A surface where helices meet an acidic loop poses a mixed chemical problem: a binder must cover nonpolar side chains while compensating the charged groups and exposed backbone that it strips of water. The site studied here, on a DUF1871 domain-containing protein from Actinomycetes, was of this kind. All structures and effects on binding were predicted by computation, and none was measured.

The target sequence, possibly a single domain, was: MTTEDLDESARRQGNLRYLLNLWDPIGVADLVQDEYDCLLAPLWRRLSSGSSRADISEYLWYELEEHFGLDPAAHGVDAFANRLVALAGAWDGMTRER

The starting antibody Fv was: VH: QVQLQESGPGLVKPSETLSLTCTVSGFSVTSNSGHWVRQAPGKGLEWLGVINKNGDTLYNTPFTSRLTISVDTSKNQFSLKLSSVTAADTAVYYCARSEEKAFDHWGQGTLVTVSS VL: EIVLTQSPDFQSVTPKEKVTITCRASQSVYFGLHWYQQKPDQSPKLLIKHASESVSGIPSRFSGSGSGTDFTLTINSLEAEDAATYYCQQDYKSPATFGQGTKLEIK

Heavy- and light-chain residues are prefixed H: and L: and numbered sequentially along each chain; unprefixed residues belong to the target. Initially, the heavy chain met the target loop at G27 and A29 to L31 and reached L22 and R83, while the light chain lay mainly along the helix from G14 to L22. Each mutant was built on, and compared with, the incumbent, the best design at that point.

The first mutant combined H:L58F in CDR-H2 with H:E100W in CDR-H3 and was predicted to be strongly deleterious. The leucine had rested against L31, and the glutamate had touched L22 while forming a salt bridge with R83. No reliable pose emerged, so excess bulk and lost charge remained only possible causes.

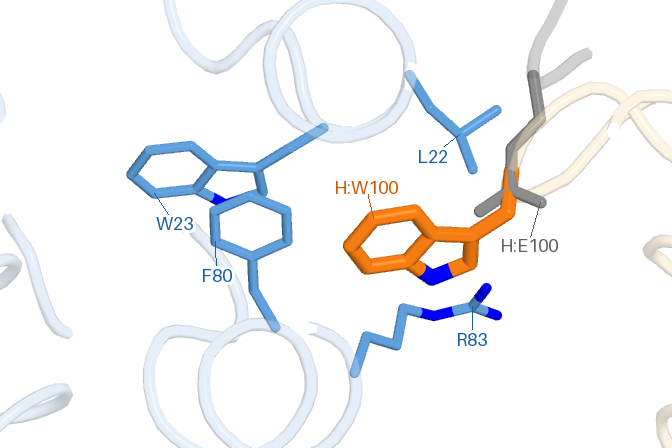
H:E100W is shown with target L22, W23, F80 and R83, the old side chain in gray, the new in orange and target residues in blue. These views use one predicted model apiece and draw its polar contacts as dashes; the text follows the consensus of the predictions, so the two can differ.

Together, H:S33T in CDR-H1 and H:T57A in CDR-H2 were predicted to impair binding. The new threonine kept the hydrogen bond to D30 and added packing, while H:57 still only grazed L31. However, H:N52 lost G27 and L31, and the H:E100 salt bridge to R83 broke, suggesting an unfavorable shift of the heavy chain.

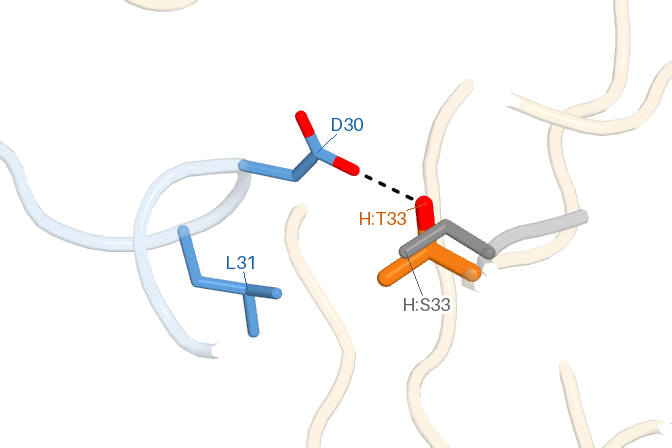
H:S33T is shown beside target D30 and L31.

H:K53R, in CDR-H2, was predicted to be beneficial. Lysine had scarcely reached I26 and G27, whereas arginine hydrogen-bonded to the backbone of D24 and P25. Its broad guanidinium group probably suited these neighboring carbonyls better than a lone amine. This mutant became the incumbent.

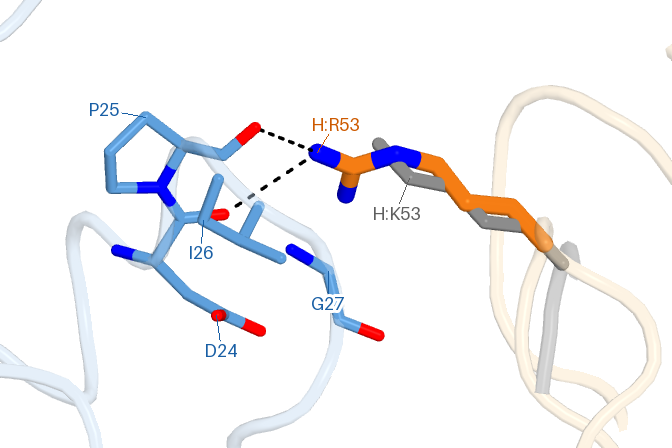
H:K53R is shown with target D24, P25, I26 and G27.

Pairing H:H35Q in CDR-H1 with L:H50F in CDR-L2 was predicted to be severely damaging. Phenylalanine added Y18 to the existing contact with L22, but glutamine gave up a marginal contact with D30, and the salt bridge from H:K101 to D30 disappeared. Either histidine's polar ring may have mattered; the pair did not separate them.

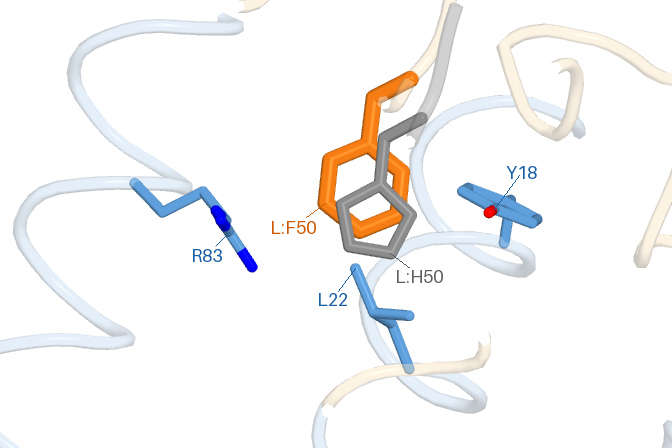
L:H50F is shown with target Y18, L22 and R83.

The CDR-L1 change L:G32I was predicted to impair binding greatly. Glycine had lain just within reach of Y18, and the mutant could not be placed on the target with confidence. A branched side chain plausibly crowded the tyrosine or distorted the antibody loop.

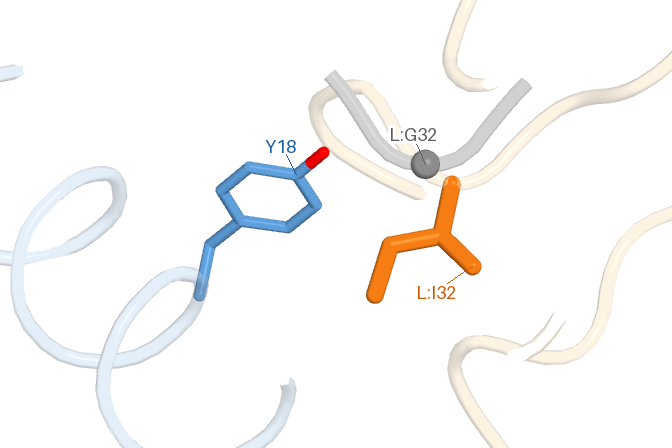
L:G32I is shown next to target Y18.

In CDR-H3, H:E100L was predicted to be deleterious. Leucine preserved the contact with L22 but could not pair with R83, and a new hydrogen bond from the L:Y92 backbone to Q33 did not compensate. The negative charge therefore appeared useful, consistent with the earlier tryptophan-containing mutant.

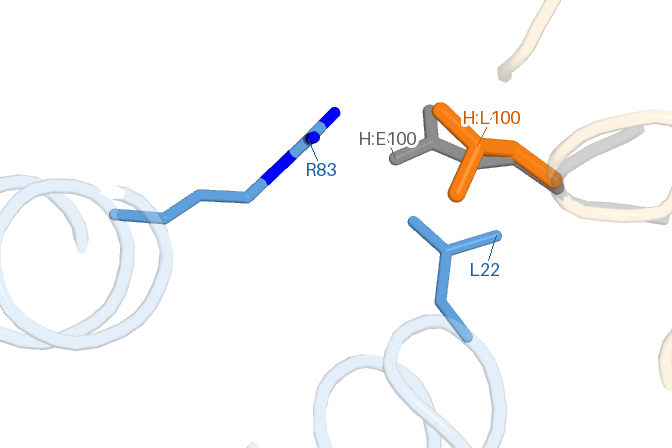
H:E100L is shown with target L22 and R83.

H:T57F, in CDR-H2, was predicted to be neutral and was not retained. Like threonine and alanine, phenylalanine merely brushed L31, suggesting a position too peripheral to exploit extra nonpolar surface.

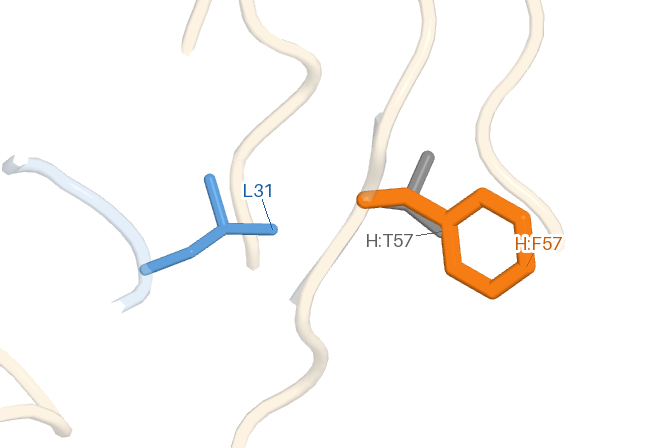
H:T57F is shown near target L31.

The combination of L:S54L in CDR-L2 and L:S94A in CDR-L3 was predicted to be tolerated, leaving the incumbent in place. Neither residue at L:54 engaged the target consistently. Alanine forfeited the hydrogen bond to the D30 backbone, while L:K93 gained contact with Q33, so that bond was apparently either dispensable or offset.

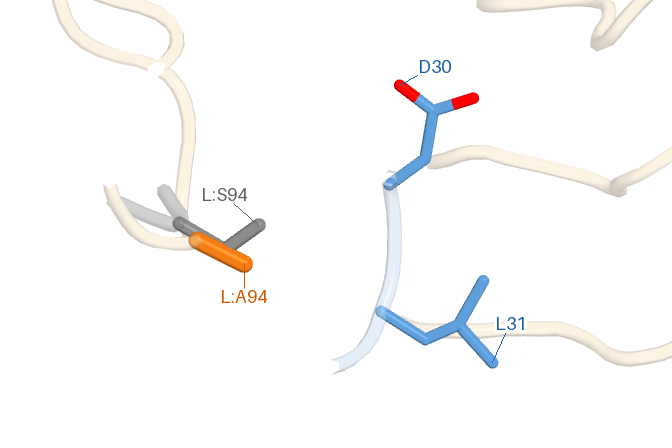
L:S94A is shown with target D30 and L31.

A mutant carrying H:D56E in CDR-H2 and L:D91A in CDR-L3 was predicted to improve binding. The longer glutamate lay against L31, which aspartate had hardly reached. Alanine surrendered the hydrogen bond and packing with Y18, but L:H50 became that tyrosine's hydrogen-bond partner, L:Y92 bonded to R17 and L:Y30 reached R11. Removing a carboxylate that was costly to bury may have let the light chain settle against the helix, although neither change was tested alone. Both were carried forward.

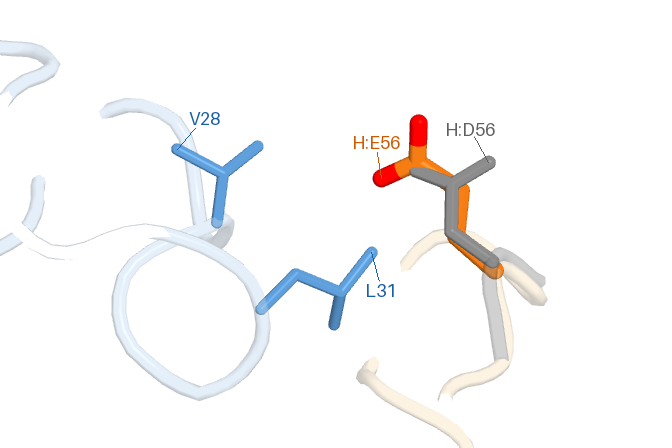
H:D56E is shown with target V28 and L31.

Within CDR-L3, L:A91M together with L:S94W was predicted to be highly damaging. Alanine had only skimmed Y18, and serine had bonded to the D30 backbone. The mutant gave no dependable pose, possibly because one or both larger side chains lacked room.

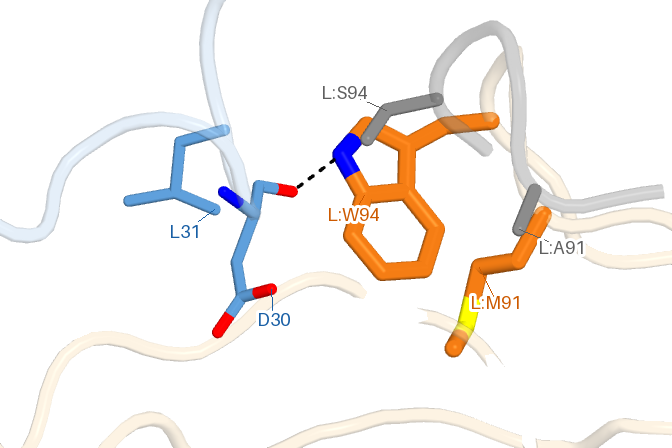
L:S94W and L:A91M are shown with target D30 and L31.

For H:N54H in CDR-H2, the predicted effect was neutral. Histidine maintained the hydrogen bond to the I26 backbone and added packing against G27, but the bonds from H:R53 to D24 and from L:Y92 to R17 were lost. These effects may have cancelled, and asparagine stayed.

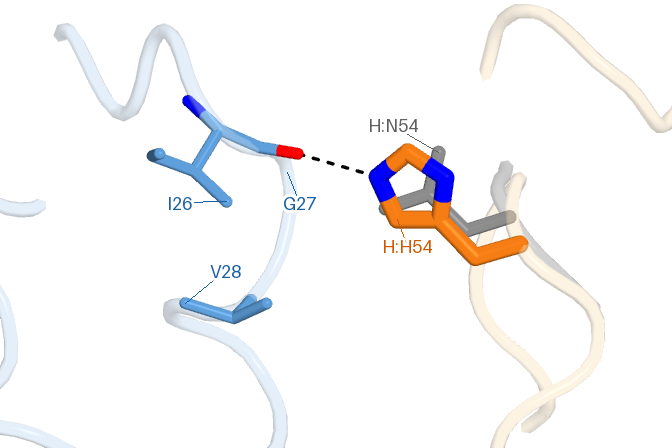
H:N54H is shown with target I26, G27 and V28.

Shortening a CDR-H2 side chain through H:V50A was predicted to impair binding. Valine had pressed against D30, whereas alanine made no lasting contact. H:S33 and H:H35 closed on D30 and H:R53 on G27, but H:E56 left L31 and H:K101 lost its salt bridge. Valine may thus have supported the arrangement around D30.

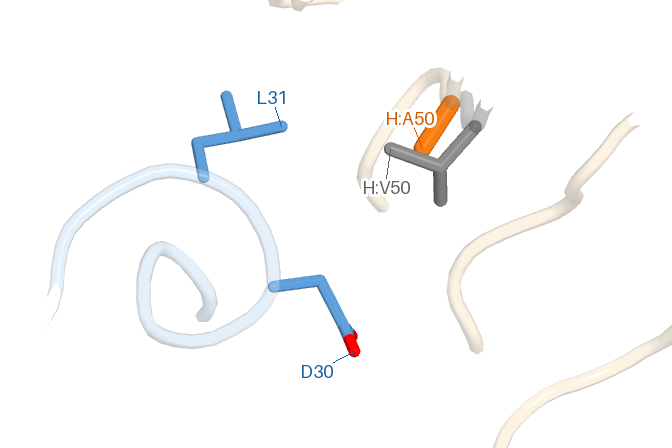
H:V50A is shown beside target D30 and L31.

H:R53N, in the same loop, was predicted to be deleterious. The backbone hydrogen bonds to D24 and P25 vanished without replacement. Asparagine can donate hydrogen bonds but is short, and lysine had offered length without bonding, so arginine seemed to supply both reach and geometry.

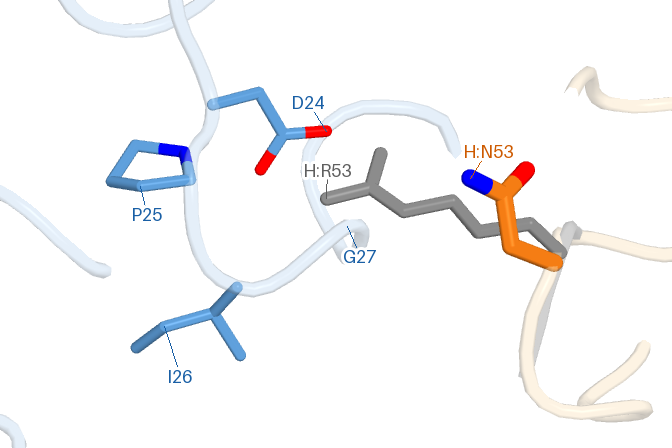
H:R53N is shown with target D24, P25, I26 and G27.

In CDR-L1, L:Y30F was predicted to be tolerated but was not adopted. Either ring covered R11, G14 and N15, implying that the hydroxyl contributed little.

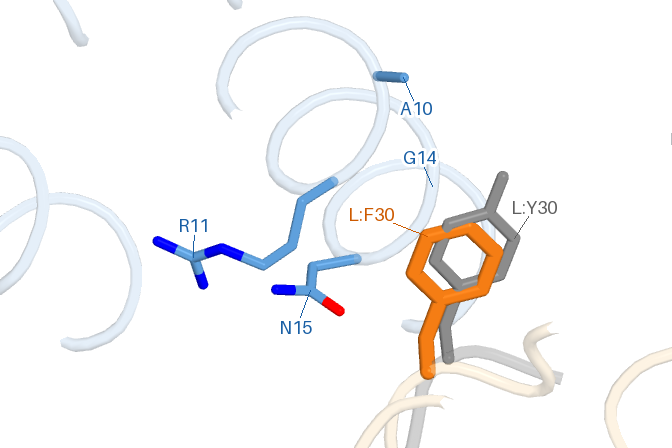
L:Y30F is shown with target A10, R11, G14 and N15.

The CDR-L3 change L:K93Y was predicted to be advantageous and entered the incumbent. Both side chains lay against Q33, so the local contact did not explain the gain. Neighboring L:Y92 now packed against G14 and bonded to its backbone, and H:S98 bonded to D30, suggesting a better-seated interface. H:E56 lost L31 and H:K101 its salt bridge to D30, so neither contact appeared essential.

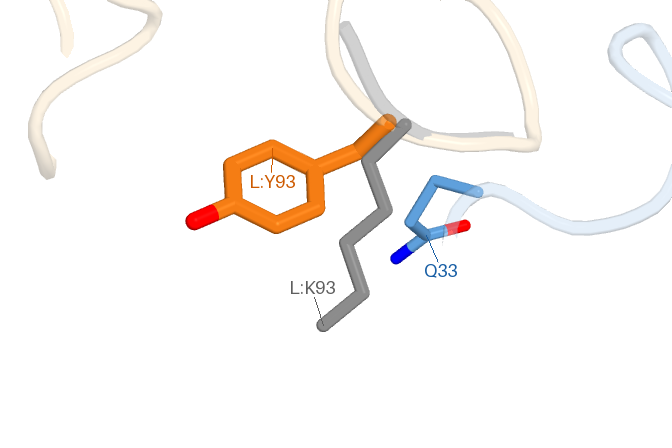
L:K93Y is shown against target Q33.

L:F31I, in CDR-L1, was predicted to be neutral, and phenylalanine was kept. Isoleucine retained packing with N15 and Y18 but lost L19, a loss perhaps balanced by a new hydrogen bond from its backbone to N15.

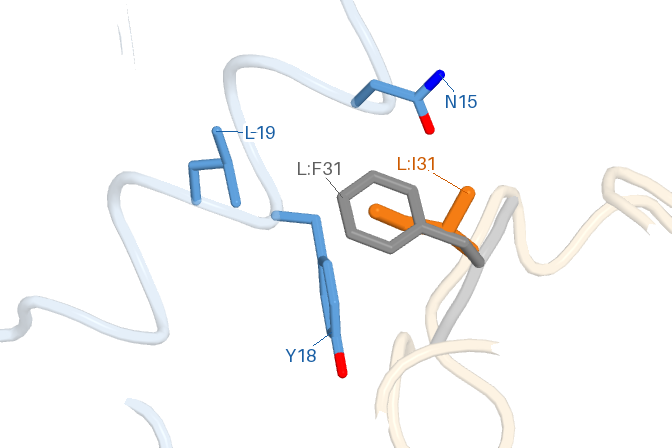
L:F31I is shown with target N15, Y18 and L19.

The best design overall carried H:K53R, H:D56E, L:D91A and L:K93Y. It was predicted to bind far better than the starting Fv, through a confidently modelled interface.

Its sequence was: VH: QVQLQESGPGLVKPSETLSLTCTVSGFSVTSNSGHWVRQAPGKGLEWLGVINRNGETLYNTPFTSRLTISVDTSKNQFSLKLSSVTAADTAVYYCARSEEKAFDHWGQGTLVTVSS VL: EIVLTQSPDFQSVTPKEKVTITCRASQSVYFGLHWYQQKPDQSPKLLIKHASESVSGIPSRFSGSGSGTDFTLTINSLEAEDAATYYCQQAYYSPATFGQGTKLEIK

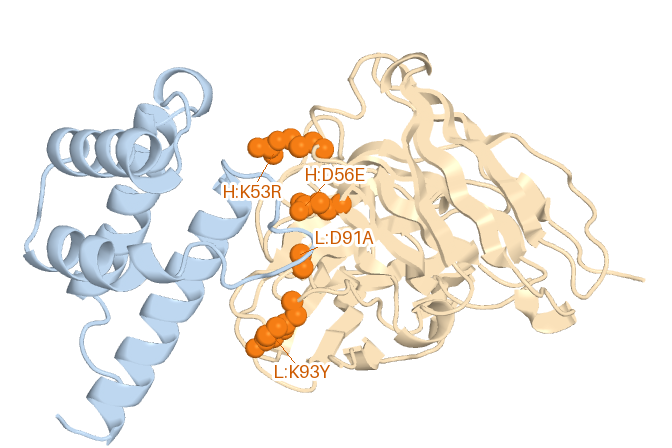
The whole final complex is shown with the target in pale blue, the binder in pale orange and side chains differing from the start as orange spheres.

Along the target loop, the predictions favored hydrogen-bond donors directed at exposed backbone: arginine at H:53 most clearly, alongside H:N52 and asparagine or histidine at H:54. D30 was held by the hydroxyls of H:S33 and H:S98 and the ring of H:H35, while H:L58 covered L31. Valine was preferred to alanine at H:50, although its direct packing did not persist in the final model. At H:100, glutamate suited R83 better than leucine did.

Along the helix, the predictions favored broad, largely aromatic packing from L:Y30, L:F31, L:H50 and L:Y92, with tyrosine at L:93 beside Q33; phenylalanine at L:30 and isoleucine at L:31 served about equally well. Near Y18, they favored glycine at L:32 and, on the weaker evidence of paired changes, alanine at L:91. They disfavored adding bulk at those positions, shortening H:R53 or H:V50, removing the charge opposite R83, and replacing H:H35 and L:H50 together.